The target is 60S ribosomal protein L27, and the binder is a nanobody.

Target sequence: MGKFMKPGKVVLVLAGRYSGRKAVIVKNIDDGTSDRPYSHALVAGIDCYPRKVTAAMGKKKIAKRSKIKSFVKVYNYNHLMPTRYSVDIPLDKTVVNKDVFRDPALKRKARREAKVKFEERYKTGKNKWFFQKLRF

Starting nanobody sequence: QVQLQESGGGLVQPGGSLRLSCAASGSLAGIDILGWYRQDPGKGRELVALINSEGITGYAGSVKGRFTISRDNAKNTVYLEMSSLKPEDTAVYYCNAIYFPSTTGGEEFWGQGTQVTVSS

Structure prediction before any mutation:
């Protein structure tokens, strides 16, 4: 299982509030920790997906529809389905890490970092599947 | 294009077993995620089970230990083995396939559904 949960791997969330959402592995912890004695991972994912845009839309409408709402969360491996797909979105790991959950302000910064980097990548047109909402 | 057709639904007593089948019109070898979802009237579709191209499976907590997803690429068929069925498992069950094309966005394909009813 650990070889499928490497940083950059795209996963589907199977449980909880974000069930059905896509996320990327930020940090895998195959052997667990004392406070989480099971395989788990920090992920950054998409809560609210961007809306489709066309070349015919005005600049203002394109900007509004390109917004992404992100989340950061720690999951047991049992709550993640790894895909064969990886993304190389450069999240700053000094901002997005497990320590952010101790402090609501740090967690907000982590979500903001993910949002900014996801929006930048979306605007390039790369990794289109990652930014598509699944219909379940 | 992959077309999916479910079968094997029906009426069963609590504690009983059923095997659902999902036949695909094309090869399953290129499909990245296969799954089963279910839907009660008036609710959205709920994840039941997934299997990826490497054979890794995932289950909703409500069915873990009772349901098993599997695939047979030679028969282009996905199965859901259901045991220890409960009245709350009553739903229309849908087969789903997700394909990650390298040059376009991903595609989802859905079956038409098969009714499973668990009643005493």

Both the structures and the binding outcomes below are computed, not measured: each mutant was judged from its predicted complex with the target and how well that interface scored.

**Mutant 1: N52L, I98T, G105V**

In the parent sequence, Asn52 in CDR2 packed on the target's Met81, and its side chain hydrogen-bonded to the backbone of Pro82. Ile98 in CDR3 packed on Trp129 and Leu134, while nearby Gly105 only grazed the target.

Predicted binding was greatly reduced, so the parent sequence stayed. The model found no trustworthy pose, leaving no new contacts to read. One likely factor is that leucine cannot make the hydrogen bond Asn52 made, though the three replacements were not separated.

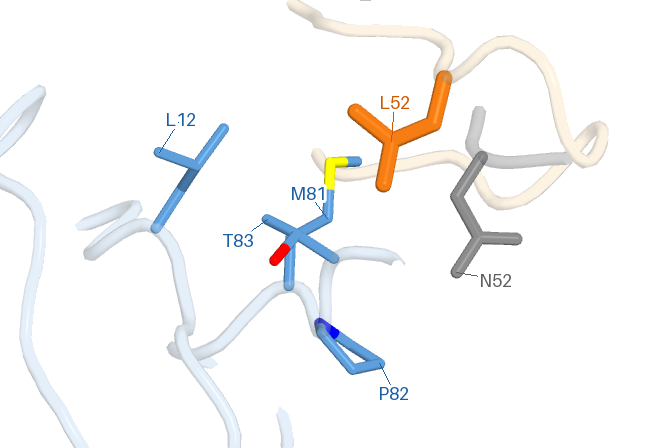
Close-up of N52L, with the old side chain in gray, the new one in orange and target residues including Met81 and Pro82 in blue. Here and below, any dashes link polar atoms that lie close in one sampled model; the text counts only contacts that most of the models share.

**Mutant 2: A29S, N52R, E108D**

Ala29 in CDR1 had no steady contact. Asn52 was as before, and Glu108 in CDR3 packed on the target's Leu134 and Arg135, with a side-chain hydrogen bond to the backbone of Arg135.

This was a better predicted binder, and it became the parent sequence. Arg52 packed on Met81 and Pro82 and kept the bond to the Pro82 backbone. Asp108 now hydrogen-bonded to Trp129 and still packed on Leu134. Ser29 brushed Arg84, and the binder's Asp32 gained a hydrogen bond to the Arg84 backbone. Arginine's longer side chain probably allowed the wider packing at 52, but credit for the gain is shared.

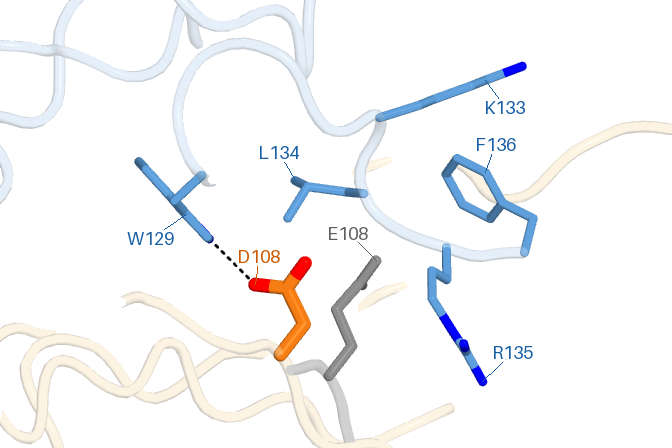
Close-up of E108D, with the target's Trp129, Leu134 and Arg135 among the residues drawn.

**Mutant 3: G106D, E107Q**

These CDR3 neighbors both sat lightly against the target's Trp129.

Predicted affinity fell sharply, and the parent sequence was retained. No reliable pose emerged. Such light contacts don't explain so large a drop; perhaps the side chain added at glycine 106 fitted poorly.

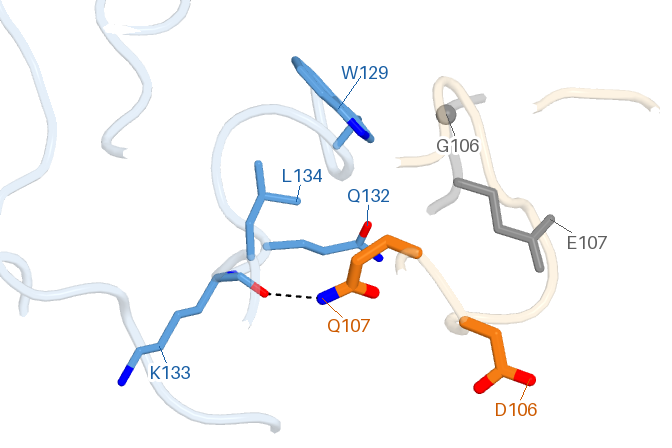
Close-up of E107Q and G106D, with the target's Trp129, Gln132, Lys133 and Leu134.

**Mutant 4: R52L, I56P, Y59F**

All three positions are in CDR2. Arg52 held Met81 and Pro82 as described, Ile56 lightly touched Met1, Phe4 and Met81, and Tyr59 skimmed Leu14.

The mutant ranked far lower than the parent sequence, which was kept. The predicted complex was too uncertain to give contacts. Leucine at 52 again lacks the polar group needed for the bond to Pro82, a plausible contributor alongside the other two changes.

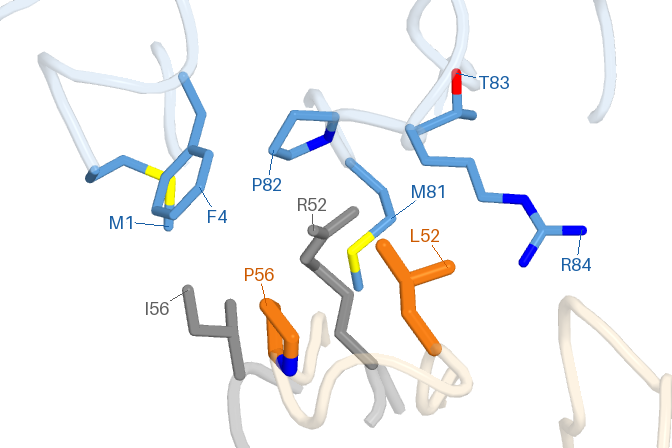
Close-up of R52L and I56P, with target residues including Met1, Phe4, Met81 and Pro82.

**Mutant 5: T57I, F100V, D108R**

Thr57 in CDR2 grazed Met81. In CDR3, Phe100 packed on the target's Tyr85 and Trp129, and Asp108 hydrogen-bonded to Trp129 while packing on Leu134.

It was a much poorer predicted binder and was not carried forward. Again there was no dependable pose. D108R put a positive charge where a negative one had been, close to the target's own Arg135, so repulsion may have played a part. Losing the aromatic ring at 100 could also matter.

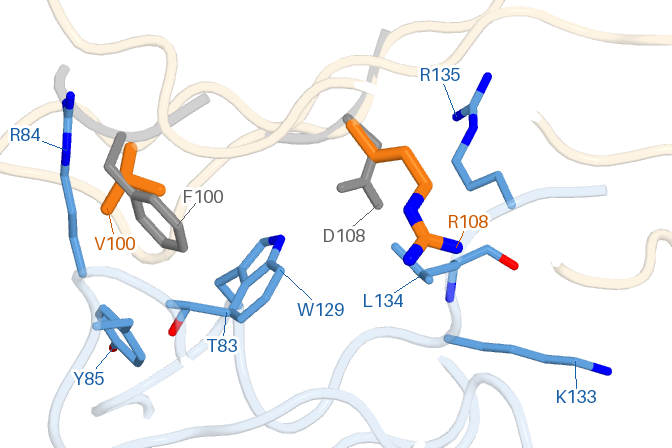
Close-up of F100V and D108R, the variant laid onto the earlier design's pose, with target residues including Tyr85, Trp129 and Arg135.

**Mutant 6: E54D, I56L**

Both residues are in CDR2. Glu54 lightly touched the target's Phe4, and Ile56 made slight contact with Met1, Phe4 and Met81.

Predicted binding improved, and this mutant became the parent sequence. Leu56 now packed properly on Met1, while Asp54 had no steady contact. Elsewhere, the backbone of Phe100 gained a hydrogen bond to Arg84. Greasy packing between Leu56 and Met1 is the likeliest visible benefit, though the two replacements were only tested together.

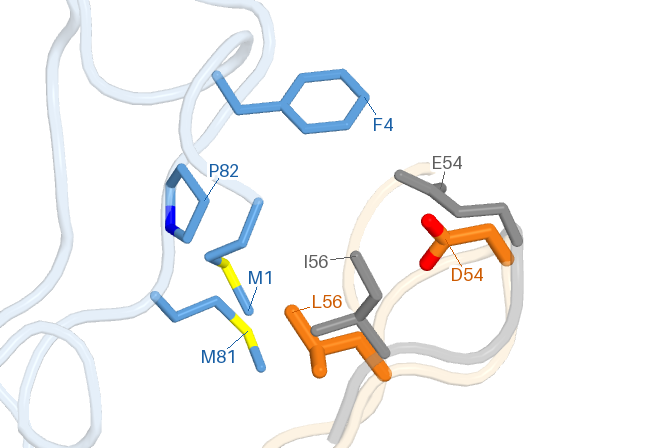
Close-up of I56L and E54D, with the target's Met1, Phe4, Met81 and Pro82.

**Mutant 7: R52N, L56I, G106Y**

Arg52 packed on Met81 and bonded to the Pro82 backbone, Leu56 packed on Met1, and Gly106 lightly touched Tyr85 and Trp129.

Predicted affinity fell, and the parent sequence was left in place. Yet Asn52 kept both of Arg52's interactions, Ile56 packed on Met1, Phe4 and Pro82, and Tyr106 packed on Gln132, Lys133 and Leu134 with several new hydrogen bonds. The binder had shifted, however, and Asp32 no longer packed on Arg84. The local contacts don't account for the drop; the shift may have cost more than tyrosine gained.

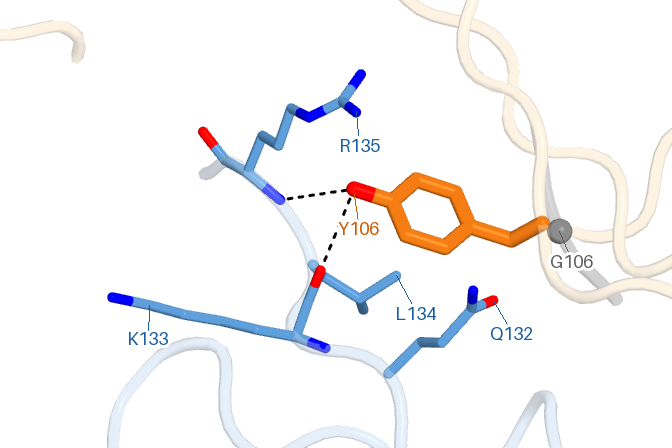
Close-up of G106Y, the old binder laid onto the new pose, with the target's Gln132, Lys133, Leu134 and Arg135.

**Mutant 8: L50A, D108L**

Leu50 in CDR2 packed on the target's Leu12 and Met81. Asp108 bonded to Trp129 and packed on Leu134.

Predicted binding was greatly reduced, so the parent sequence held. The pose moved: Ala50 only grazed Leu14 and Met81, Leu108 packed on Leu134 and Phe136, and Ile33 lost its packing on Met81. Alanine is probably too small to fill leucine's place, and leucine at 108 cannot replace aspartate's hydrogen bond.

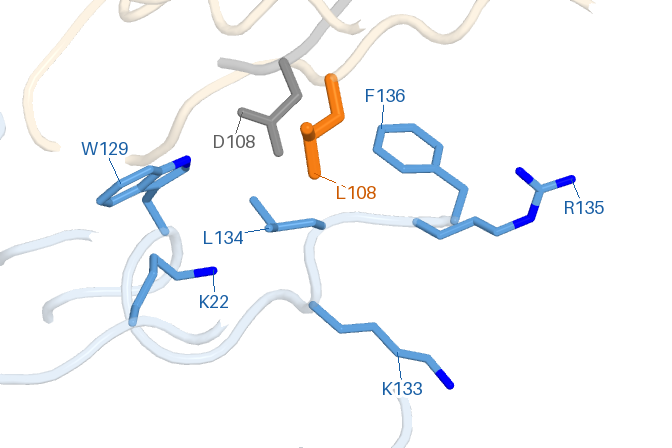
Close-up of D108L, with target residues including Trp129, Leu134 and Phe136.

**Mutant 9: G106N, D108A**

Gly106 made light contact with Tyr85 and Trp129, and Asp108 played the same role as before.

The mutant ranked far lower and was dropped. In a shifted pose, Asn106 packed on Trp129 and its backbone hydrogen-bonded to Gln132, but Ala108 merely brushed Arg135. The new contacts at 106 evidently didn't compensate, perhaps because alanine cannot hydrogen-bond to Trp129 through its side chain.

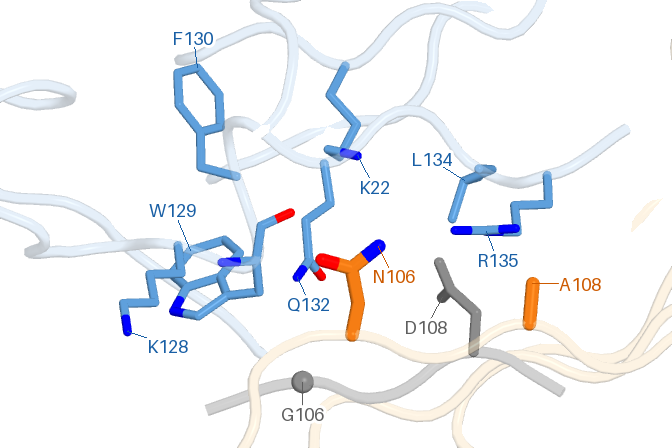
Close-up of G106N and D108A, with target residues including Trp129, Gln132 and Arg135.

**Mutant 10: I33A, R52Y, G106D**

Ile33 in CDR1 packed on the target's Met81 and Thr83. Arg52 held Met81 and the Pro82 backbone, and Gly106 was a light neighbor of Tyr85 and Trp129.

Predicted affinity dropped steeply, leaving the parent sequence unchanged. No pose could be trusted. Shrinking Ile33 to alanine would be expected to weaken greasy packing, but any of the three could be responsible.

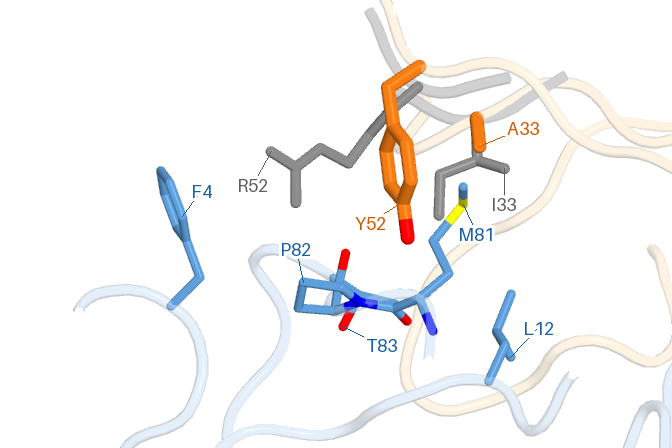
Close-up of R52Y and I33A, the variant laid onto the earlier design's pose, with target residues including Met81, Pro82 and Thr83.

**Mutant 11: L50E, L56F**

Leu50 packed on Leu12 and Met81, and Leu56 on Met1.

This was a far poorer predicted binder, and the parent sequence remained. The model gave no clear placement. Glutamate puts a charge against a greasy patch, a probable penalty, while the effect of phenylalanine at 56 can't be isolated.

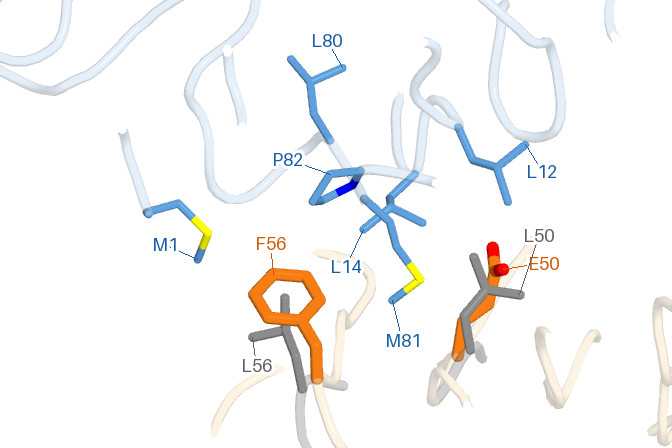
Close-up of L50E and L56F, with target residues including Met1, Leu12, Leu14 and Met81.

**Mutant 12: T57A, Y59E, G105E**

All three residues had only light contacts: Thr57 with Met81, Tyr59 with Leu14, and Gly105 in CDR3 with Tyr85.

Predicted binding improved, and the mutant became the parent sequence. Ala57, Glu59 and Glu105 touched the same residues just as lightly, and Asp32 and Ile33 even lost some packing, on Arg84 and Met81. Contacts therefore don't explain the gain. The two added negative charges may suit a target rich in lysine and arginine, but that is only an inference.

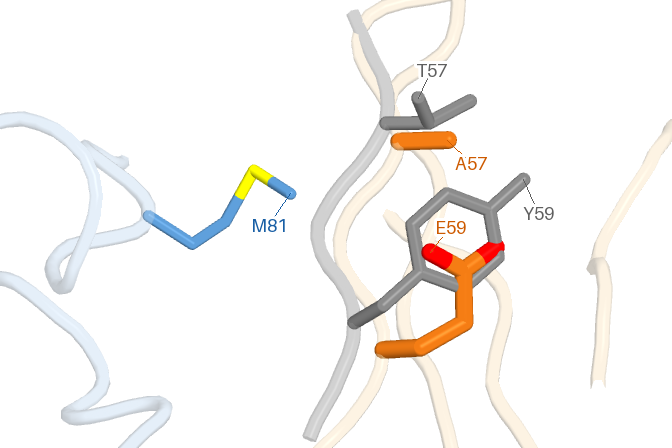
Close-up of T57A and Y59E, with the target's Met81.

**Mutant 13: L50W, R52W, S102D**

Leu50 packed on Leu12, Leu14 and Met81. Arg52 packed on Met81 and Pro82 and bonded to the Pro82 backbone. Ser102 in CDR3 skimmed Arg84.

The predicted ranking collapsed, and the parent sequence was kept. No convincing pose was found. Tryptophan is much bulkier than leucine and may not have fitted at 50.

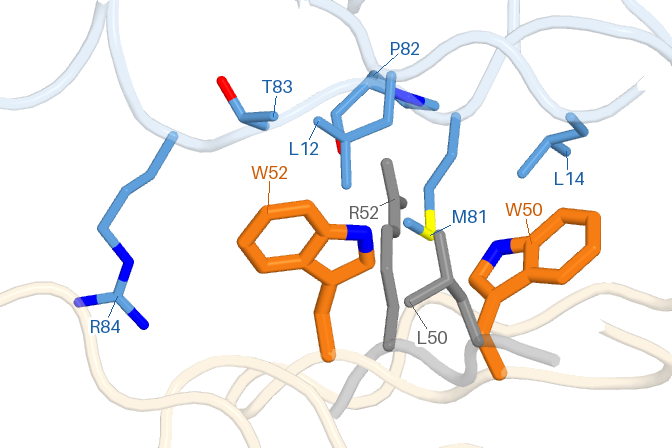
Close-up of R52W and L50W, with target residues including Leu12, Leu14, Met81 and Pro82.

**Mutant 14: G58Y, F100W, D108G**

Gly58 in CDR2 lightly touched Leu14 and Met81. Phe100 packed on Thr83, Arg84, Tyr85 and Trp129, with a backbone hydrogen bond to Arg84. Asp108 hydrogen-bonded to Trp129.

Predicted binding was much reduced, and the mutant was set aside. The pose shifted. Tyr58 packed on Leu14 and bonded to its backbone, and Trp100 packed on Lys22, Tyr85, Trp129 and Leu134, but Gly108 only brushed Arg135. Glycine has no side chain to bond with Trp129, which may be part of the cost.

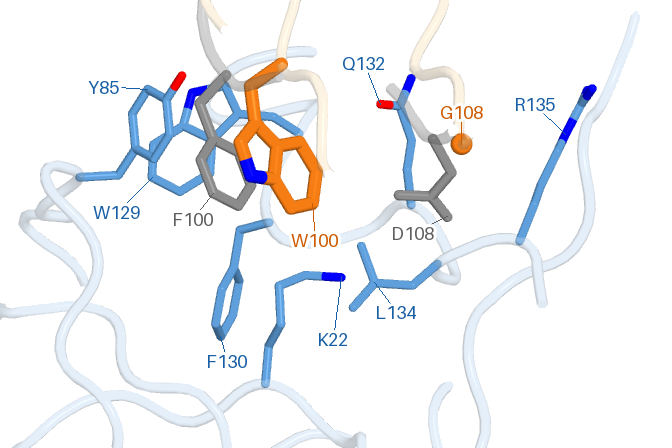
Close-up of F100W and D108G, the old binder laid onto the new pose, with target residues including Lys22, Tyr85, Trp129 and Leu134.

**Mutant 15: L50R, G106R, E107M**

Leu50 packed on Leu12, Leu14 and Met81, while Gly106 and Glu107 lay lightly against Trp129, with Gly106 also near Tyr85.

Predicted affinity fell heavily, so the parent sequence stood. The interface could not be modelled with confidence. A charged arginine among greasy residues at 50 is a likely problem, though not an isolated one.

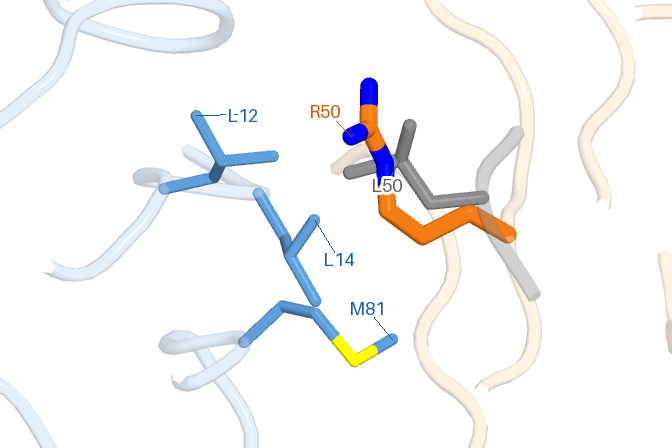
Close-up of L50R, with the target's Leu12, Leu14 and Met81.

**Mutant 16: R52M, D108F**

Arg52 bonded to the Pro82 backbone and packed on Met81 and Pro82; Asp108 bonded to Trp129.

It was a far poorer predicted binder and was not adopted. The pose was unreliable. Neither new side chain can form the hydrogen bond it replaced, which fits the result.

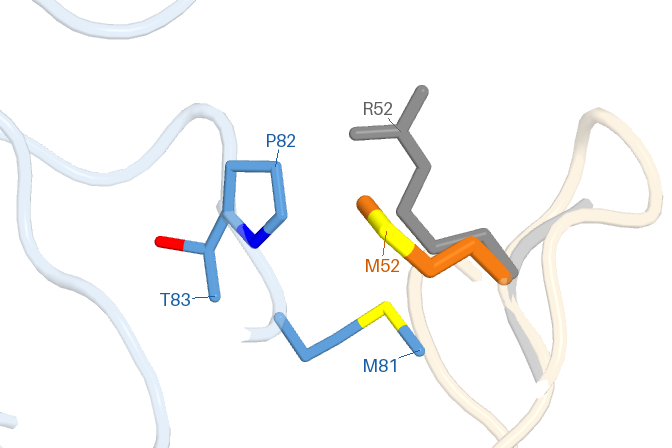
Close-up of R52M, the variant laid onto the earlier design's pose, with the target's Met81, Pro82 and Thr83.

**Mutant 17: D32I, L50I, G106Y**

Asp32 in CDR1 formed a salt bridge with the target's Arg84. Leu50 packed on Leu12, Leu14 and Met81, and Gly106 lightly touched Tyr85 and Trp129.

Predicted binding was again greatly reduced, and the parent sequence survived. No firm pose resulted. Isoleucine has no charge to pair with Arg84, a probable loss, but the other changes may have contributed.

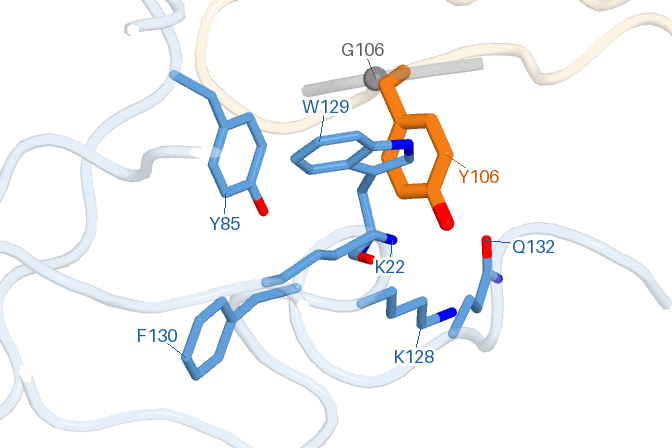
Close-up of G106Y, the variant laid onto the earlier design's pose, with target residues including Tyr85, Trp129 and Gln132.

**Overall best and what this target wants**

The best design was mutant 12, which carried A29S, N52R, E54D, I56L, T57A, Y59E, G105E and E108D. It ranked far higher than the starting nanobody in predicted binding.

Final nanobody sequence: QVQLQESGGGLVQPGGSLRLSCAASGSLSGIDILGWYRQDPGKGRELVALIRSDGLAGEAGSVKGRFTISRDNAKNTVYLEMSSLKPEDTAVYYCNAIYFPSTTEGEDFWGQGTQVTVSS

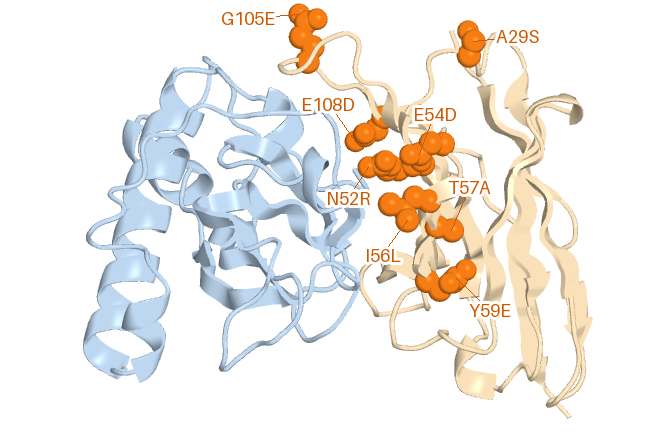
The whole final complex, with the target in pale blue, the binder in pale orange and the side chains that differ from the start as orange spheres.

The predictions favor a greasy core flanked by polar anchors. Position 50 wants leucine, against the target's Leu12, Leu14 and Met81: alanine, isoleucine, tryptophan, glutamate and arginine all appeared in much poorer mutants. Position 56 seems to suit leucine, near Met1, while proline and phenylalanine came with large losses. Ile33 and Phe100 are best kept for packing around Thr83, with Phe100 also reaching Tyr85 and Trp129.

At 52, the predictions favor a side chain that both packs on Met81 and hydrogen-bonds to the Pro82 backbone. Arginine did this in the best design, and asparagine could too; leucine, methionine, tyrosine and tryptophan all accompanied steep drops. At 108, a short acidic residue is favored, with aspartate bonding to Trp129. Asp32 is worth keeping for its salt bridge with Arg84.

Gly106 is best left alone: aspartate, asparagine, arginine and tyrosine all came with losses, even when they added contacts. Acidic residues at 59 and 105 came with a gain, but negative charge was no help everywhere, as 50 and 106 suggest. Nearly all of these lessons come from combined replacements, so testing them singly would be the natural next step.